Binder substitutions against an actinomycete shikimate kinase

A single tryptophan stood out in this site on shikimate kinase from Actinomycetes, set in a helix among aliphatic side chains, arginines and glycine-rich loops. All structures and binding effects described here were computational predictions, not measurements.

Target sequence: MSGPLAVFVGPMGSGKTRIGKRVAAALGVPFTDTDKVIVAQHGPIAELFDTHGEPHFRALERDTVREALTGAGIVSLGGGAVLDASTRELLAAHRVVYLTITAEAVASRLGDGKRPLVRGGIGDWQRIYDERKPVYESLASVTFDTSRLPYDRIAADVVTWLEAR

Starting 68-residue minibinder: NENLEEFISMIYEFMDYGLERMKGFIDEFAPQFDQEDPELRRALRSFNRRLARRRERVARGEITPGSQ

Co-folded model of the target and the binder:
């Protein structure tokens, strides 16, 4: 019955938070970023990793996502949240918006306009994304490429899709 | 700054997925941000500490380069 209208997934840098907020505002519903919920409840992610390690962070992330999926509005997941099998099982019952982005666009958003070839570090981002891409694709109800369009346009397209049933 | 928050999140997401490989990504993009920001400094120190520990384990033969 209840639950979020949409759940955003995709790699870090794809605009999930910015686009998700705009979609939530357009629909007049709350927006939840699960990474920010973790920080609010448990403190800085840096401290969680340093003190307790990644398995602890992933357990907090799983629990935070589960709780967010009982709520309302628009939910955005961290890039690695979908790697958890129980999270993927829950997502099967939800409308999942997958946002994609090219490595070149990520580098442009983080950098001063330099190309990824300066040091090659964006290629490592690409490899991690390539490993996760089949998981995002398997979950997606719909896919939007954020590489070349303004966030407002993509948000409007998501709203249109959600309202069309 | 949303770009800074996103970059810090990337550092933590990548911390266990190839520390040597992600060092290059971090070094390439970190200079675009305020180096005195306490959250960024904390994230960079944590990443570099974990990388140093992995390099020591590799040097002692306890793990194979590229295995994690």
């Amino acid at each position: 019955m209840s639950g979020p209208l949409a759940v955003f997934v995709g790699p870090m840098g794809s605009g999930k938070t910015r686009i998700g907020k705009r979609v939530a505002a357009a629909l007049g519903v709350p927006f939840t970023d699960t990474d920010k919920v973790i920080v609010a409840q448990h403190g800085p992610i840096a401290e969680l990793f340093d003190t307790h390690g990644e398995p602890h962070f992933r357990a907090l992330e799983r629990d935070t996502v589960r709780e967010a999926l009982t709520g309302a509005g628009i939910v955005s997941l961290g890039g690695g949240a979908v790697l958890d099998a129980s999270t993927r099982e829950l997502l099967a019952a939800h409308r999942v918006v997958y946002l994609t982005i090219t490595a070149e666009a990520v580098a442009s958003r983080l950098g001063d306009g330099k190309r990824p070839l300066v040091r090659g570090g964006i290629g490592d981002w690409q490899r991690i994304y390539d490993e996760r891409k089949p998981v995002y694709e398997s979950l997606a109800s719909v896919t939007f490429d954020t590489s070349r369009l303004p966030y407002d346009r993509i948000a409007a397209d998501v709203v249109t899709w959600l309202e069309a049933r | 700054n949303e770009n800074l928050e996103e970059f810090i999140s990337m550092i933590y997401e990548f911390m266990d997925y190839g520390l040597e490989r992600m060092k290059g990504f971090i070094d390439e993009f970190a200079p675009q941000f305020d180096q005195e920001d306490p959250e960024l400094r904390r994230a960079l120190r944590s990443f570099n500490r974990r990388l140093a520990r992995r390099r020591e384990r590799v040097a002692r033969g306890e793990i194979t380069p590229g295995s994690q």

Each candidate was built on and compared with the incumbent, the best design so far. Residues are the binder's unless labelled as the target's.

Candidate 1. Under G24E, predicted affinity for the target went down. In helix 2, G24 had only grazed target G121. The glutamate variant could not be placed reliably, so its contacts offered no explanation, and glycine stayed.

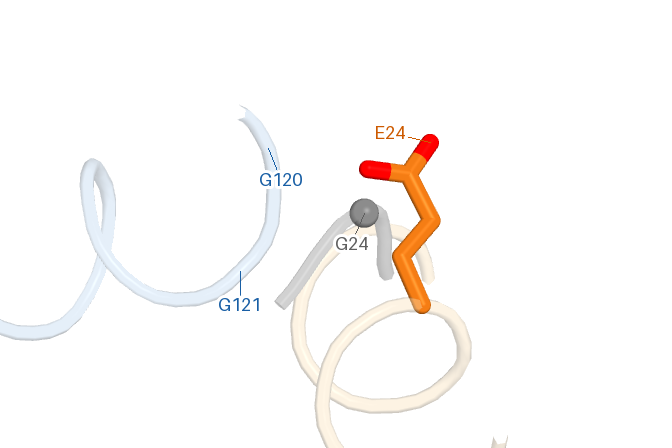
G24E beside target G120 and G121, with the old side chain gray, the new one orange and target residues blue. The close-ups each come from a single predicted structure, whose polar contacts are dashed; a bond that most other predictions lack is treated as absent in the text.

Candidate 2. With the incumbent as the baseline, E2V, F14L and Q32K lowered predicted affinity. E2 had formed a salt bridge with target R18, F14 had rested on target W125 and I128, and Q32 had hydrogen-bonded to the backbone of target D112. Valine cannot make that bridge, but without a dependable pose no single substitution could be blamed. None was kept.

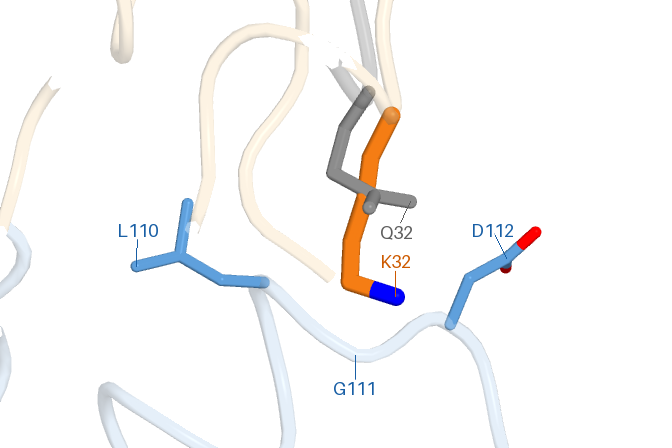
Q32K with target L110, G111 and D112.

Candidate 3. Upon Y12W, E13S and M15E, the complex was predicted to form more readily. At position 12 in helix 1, tryptophan kept tyrosine's contacts with target I45 and A46, reached target F49, and gained a backbone hydrogen bond to target R58. S13 traded glutamate's salt bridge with target R132 for a backbone hydrogen bond, while loop residue 15 moved from target F49 to L83. The larger ring plausibly covered the hydrophobic patch better, though its share was not isolated. All three entered the incumbent.

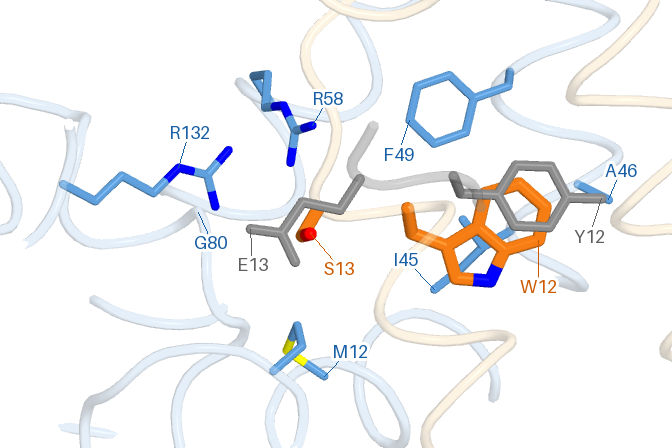
E13S and Y12W with target M12, I45, A46, F49, R58, G80 and R132.

Candidate 4. Introducing W12F and Q32E lowered predicted binding, and both were dropped. Phenylalanine retained tryptophan's contacts with target I45, A46, F49 and R58. E32 still lay against target G111 but brought a negative charge close to target D112. That repulsion, the smaller ring, or both could have been responsible.

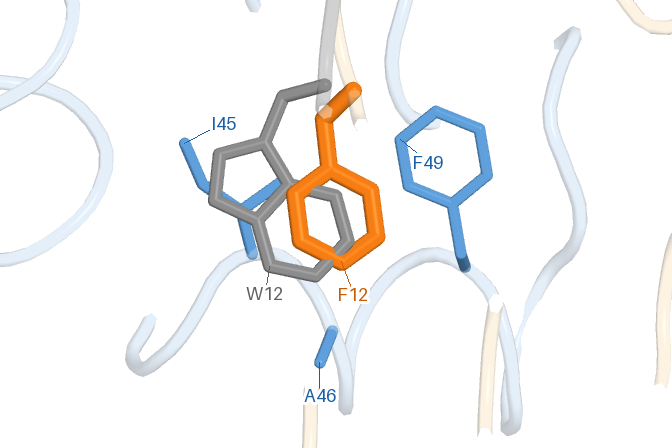
W12F with target I45, A46 and F49.

Candidate 5. Under F25W and Q32N, predicted affinity fell sharply, so the incumbent stood. In helix 2, F25 had nestled among target L110, G121, I122 and W125, with Q32 against target G111. Tryptophan may have been too bulky for that space, but no trustworthy pose emerged to check this.

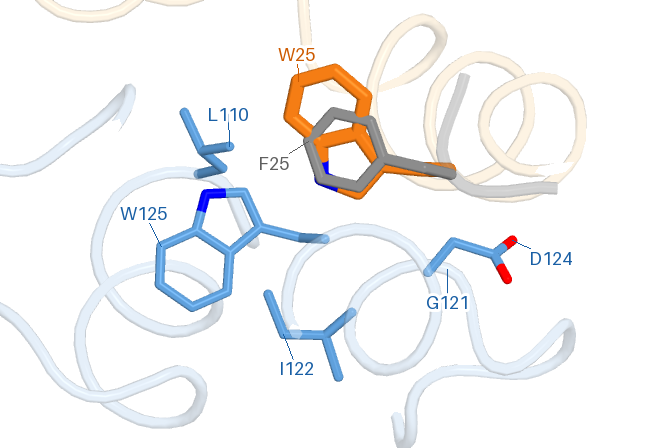
F25W with target L110, G121, I122, D124 and W125.

Candidate 6. Relative to the incumbent, F14V raised predicted affinity and was carried forward. This loop residue had left target W125 in candidate 3, and both phenylalanine and valine held target R58 through the backbone. Elsewhere, E6 settled against target M12 and G24 gained a backbone hydrogen bond to target D124. Shedding an underused ring may have let the binder seat better.

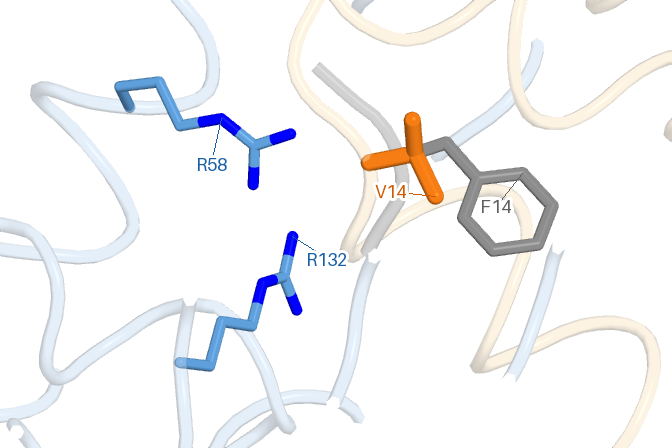
F14V with target R58 and R132.

Candidate 7. Upon E5W, G24Q and R42V, the modelled complex formed far less readily, and the set was discarded. E5 had paired with target K36, G24 had made its backbone bond to target D124, and R42 had just brushed target A46. Losing the charge pair was one possible cause, but the variant's placement was too uncertain to say.

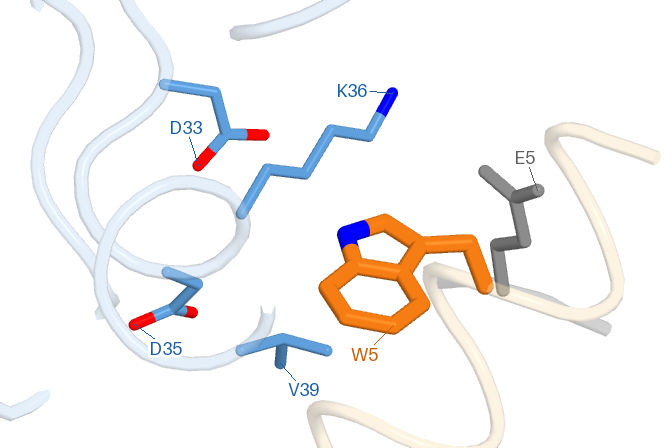
E5W with target D33, D35, K36 and V39.

Candidate 8. Introducing S46T left predicted binding about the same. In helix 3, threonine preserved serine's contact with target A46 and hydrogen bond to target D50, and added packing on target F49 and D50. Meanwhile E15 lost a salt bridge to target R132, perhaps offsetting the extra methyl group. The incumbent kept serine.

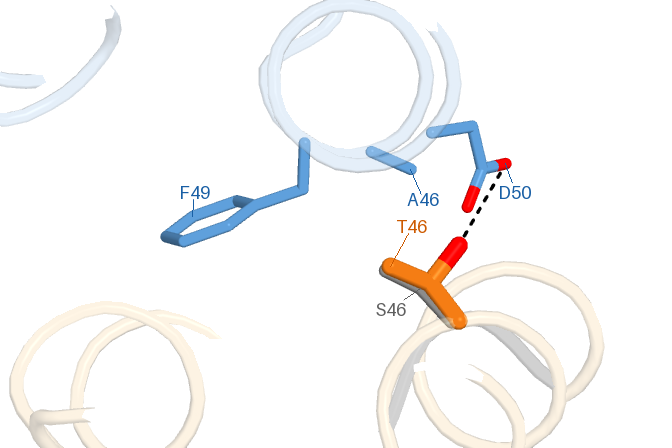
S46T with target A46, F49 and D50.

Candidate 9. Under E2D, W12E and R53Q, computed affinity went down, and none was retained. D2 maintained the salt bridge to target R18, and position 53 had hardly been engaged anyway. E12 touched only target I45, giving up target A46, F49 and R58. A carboxylate on that hydrophobic patch seemed the likeliest culprit.

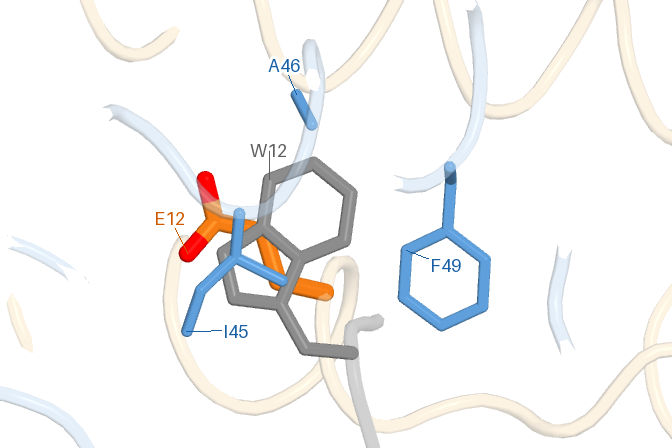
W12E with target I45, A46 and F49.

Candidate 10. Against the incumbent, R50L greatly lowered predicted affinity and was rejected. In helix 3, R50 had lain on target F49, despite the nearby positive charge of target R58. Leucine contacted target A46 and E47 instead, and the binder shifted, breaking the bridge from E5 to target K36. The long arginine may have helped set the binder's orientation.

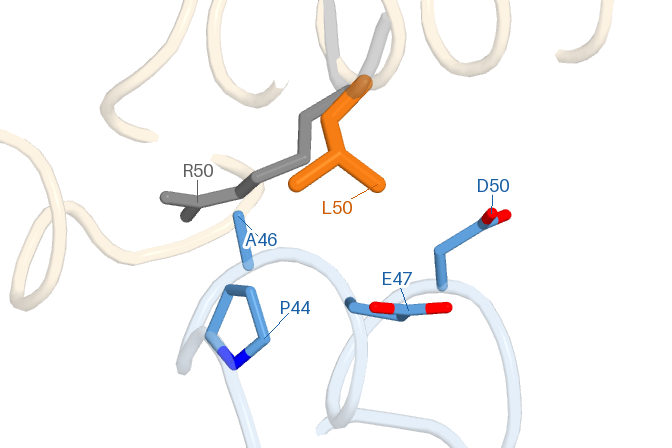
R50L with target P44, A46, E47 and D50, the old binder laid onto the new pose.

Candidate 11. Upon E6R, the complex was predicted to form much less readily, so glutamate stayed. In helix 1, E6 had touched target M12 and hydrogen-bonded to the backbone of target G13. Arginine lost both, reached target L110 and Y151, and approached the like charge of target R18. Backbone amides in such glycine-rich loops often favor anions, which could explain the drop.

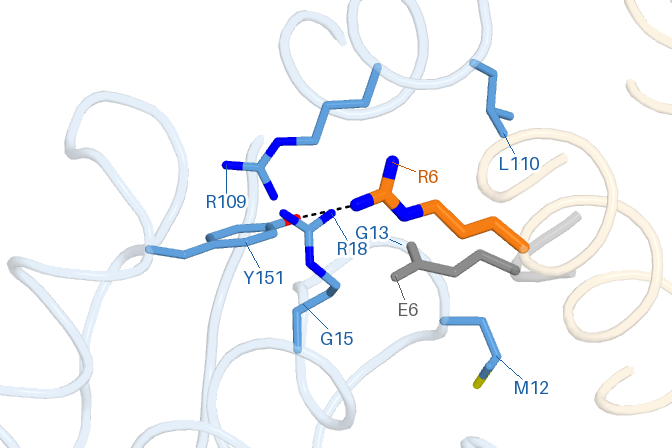
E6R with target M12, G13, G15, R18, R109, L110 and Y151.

Candidate 12. Introducing R21P lowered predicted binding steeply, and it went no further. R21 had made a salt bridge with target E131, whereas proline scarcely reached target D124. The pose moved and W12 came off target F49. Besides removing the charge, proline probably disturbed helix 2, since it lacks a backbone amide hydrogen.

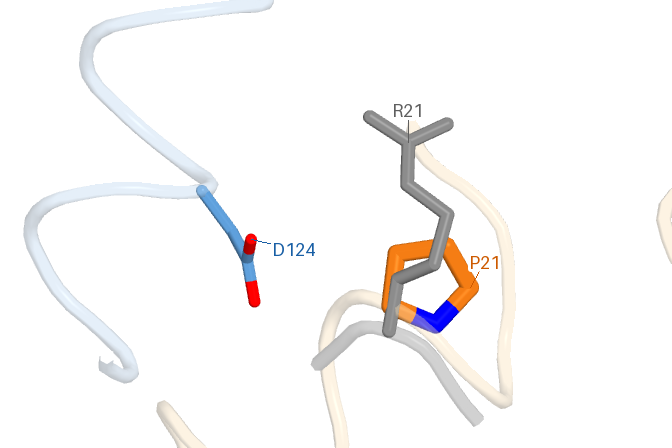
R21P with target D124, the old binder laid onto the new pose.

Candidate 13. Under E6L, modelled affinity dropped heavily, leaving the incumbent in place. Leucine rested on target G13 and L110 but could not reproduce glutamate's hydrogen bond to the target G13 backbone. Since an uncharged replacement also suffered, repulsion was unlikely to be the whole story for arginine. The position appeared to need a hydrogen-bond acceptor.

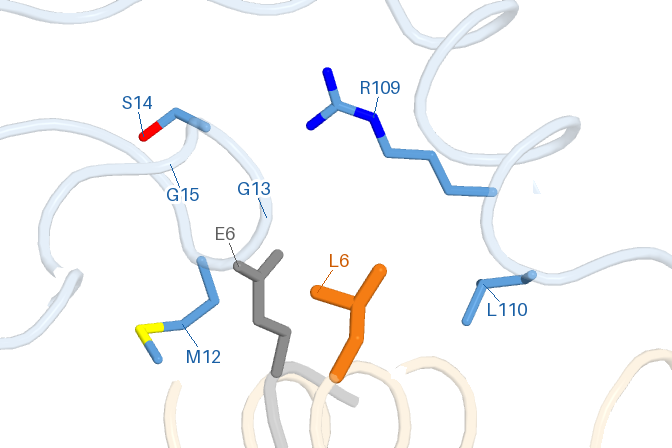
E6L with target M12, G13, S14, G15, R109 and L110.

Candidate 14. Compared with the incumbent, G18E raised predicted affinity and was adopted. Glycine in helix 2 had barely reached target I128. Glutamate lay against it and formed a salt bridge with target R132, while E15 lost its own bridge to that arginine. The new packing and pairing, perhaps with a steadier helix, apparently outweighed the nearby negative charge of target E131.

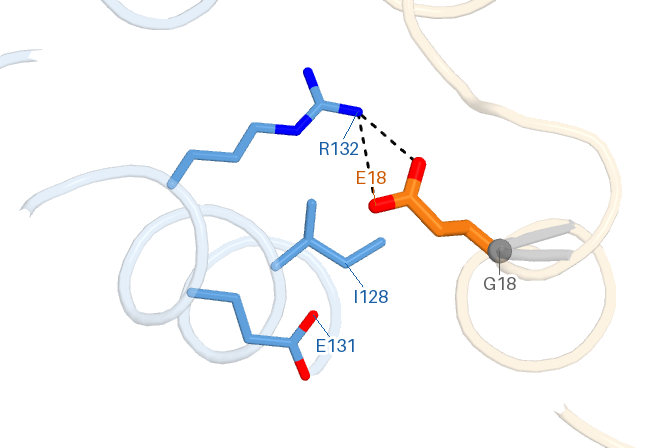
G18E with target I128, E131 and R132.

Candidate 15. Upon E2K, R21Y and E28N, the computed complex formed far less readily, and all were set aside. K2 still touched target R18 but lost the salt bridge, and Y21 exchanged the bridge to target E131 for contact with target R127. E28 had packed against target L117 and R119 and hydrogen-bonded to the backbone of target R119 and G121, whereas the shorter N28 only met target G120. Any of these losses could have mattered.

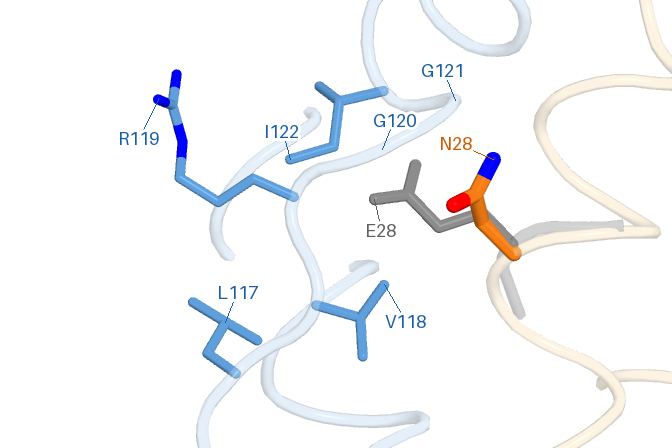
E28N with target L117, V118, R119, G120, G121 and I122.

Candidate 16. Introducing E6Q and F25H cut predicted binding severely, and neither was kept. E6 only skimmed the loop around target G13 in this incumbent, while F25 sat among target L110, G121, I122 and W125. Polar histidine may have suited that greasy pocket poorly, but the pose was unreliable and the two effects were inseparable.

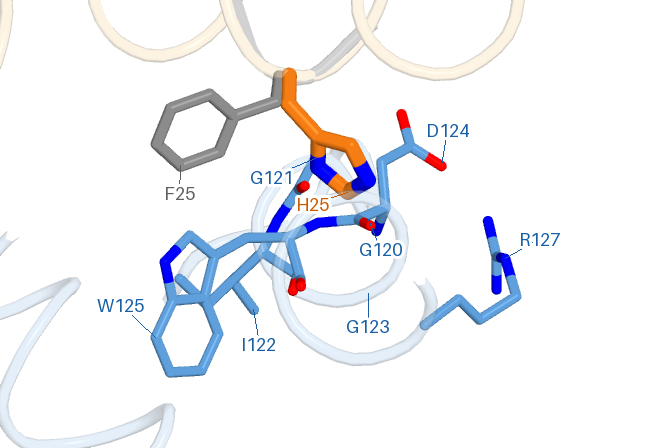
F25H with target G120, G121, I122, G123, D124, W125 and R127, the variant laid onto the earlier design's pose.

Candidate 17. Under E18S, D27N and R49Y, predicted affinity went far down, so the incumbent remained. S18 lost the bridge to target R132 and most of its contact with target I128. Y49 still touched target D50 but could not pair with its charge, and position 27 had been peripheral throughout. The lost salt bridges were the most plausible cause.

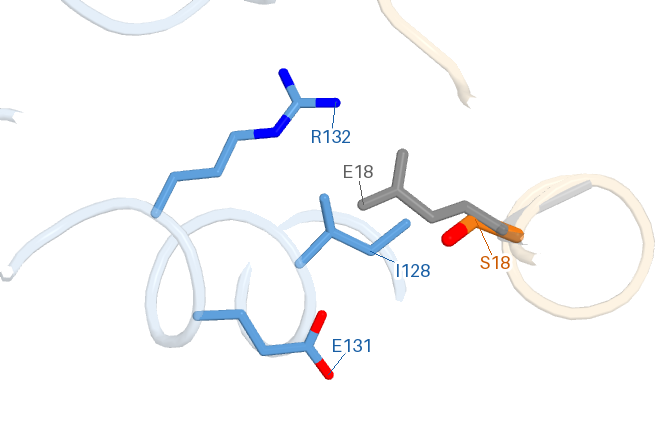
E18S with target I128, E131 and R132.

Candidate 18. With the incumbent as the baseline, G24N and S46T raised predicted affinity, and both were carried forward. Where glycine had been barely in contact, N24 hydrogen-bonded to target D124 and the backbone of target R119. T46 again added packing on target F49 and D50. Because S46T alone had been neutral in an earlier incumbent, asparagine probably supplied the gain. Its short amide may have fitted where the longer glutamate and glutamine did not, though those were tried in other backgrounds.

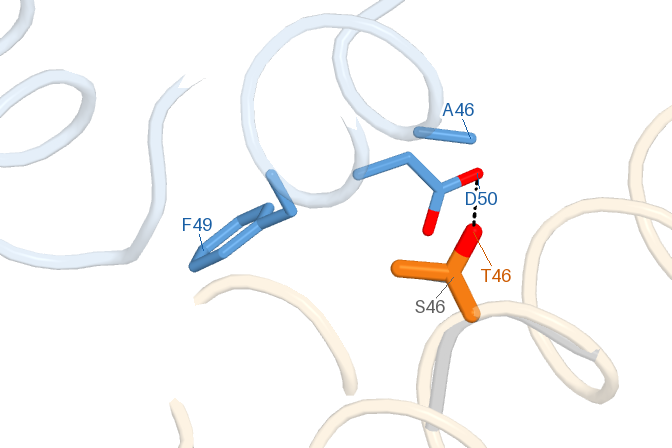
S46T with target A46, F49 and D50.

Candidate 19. Upon D16R, the complex was predicted to form less readily, and aspartate stayed. At the start of helix 2, D16 had sat near the like charge of target E54 while making a backbone hydrogen bond to it. Arginine kept the packing but lost that bond and formed no salt bridge itself, although R50 gained one with target E54. Local geometry seemed to matter more than matching charges.

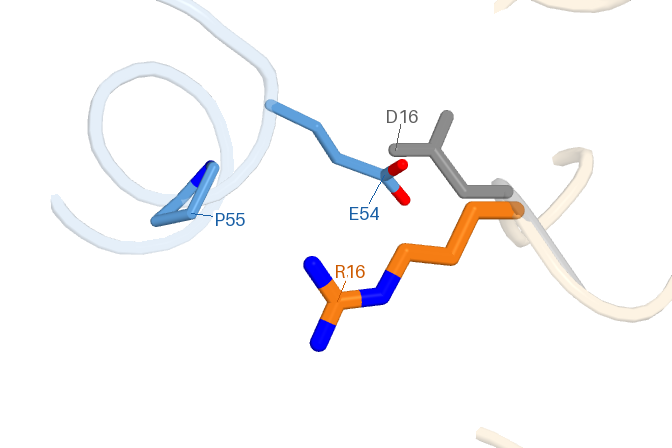
D16R with target E54 and P55.

The best design overall was candidate 18, carrying Y12W, E13S, F14V, M15E, G18E, G24N and S46T. Its predicted binding was far better than the starting design's, and its interface was modelled with confidence.

Final sequence: NENLEEFISMIWSVEDYELERMKNFIDEFAPQFDQEDPELRRALRTFNRRLARRRERVARGEITPGSQ

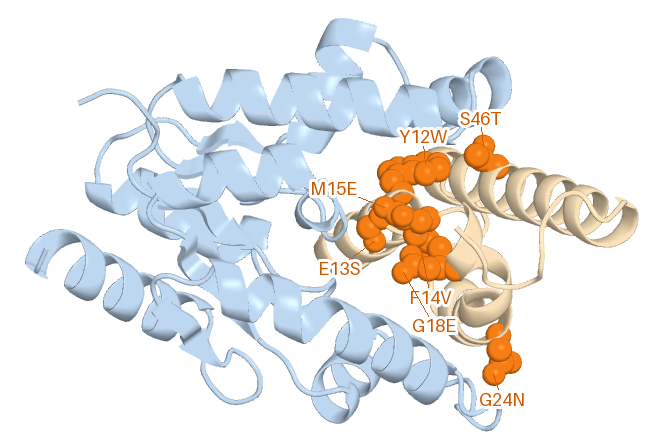
The whole final complex, with the target pale blue, the binder pale orange and side chains that differ from the start as orange spheres.

For this target, the predictions favored two hydrophobic anchors. One was a large aromatic at position 12, covering target I45, A46 and F49. The other was phenylalanine at 25 against target I122 and W125, flanked by M22 and F29. Valine was preferred to phenylalanine at 14, where the backbone made the contact.

Around those anchors, they favored glutamate at 6 for the target G13 backbone, glutamate at 18 for target R132, asparagine at 24 for target R119 and D124, and aspartate at 16. Arginine suited 21, opposite target E131, and 50, on target F49, while serine or threonine served at 46. The best design also retained E2, E5 and R49 for target R18, K36 and D50, and E28 and Q32 for the target's loop backbone, although these were only changed in combinations.

The predictions argued against arginine or leucine at 6, proline at 21 and leucine at 50, and less directly against an acid at 12 or another ring at 25. They also discouraged changing a residue simply to relieve a nearby like charge, since both D16 and R50 outperformed their replacements.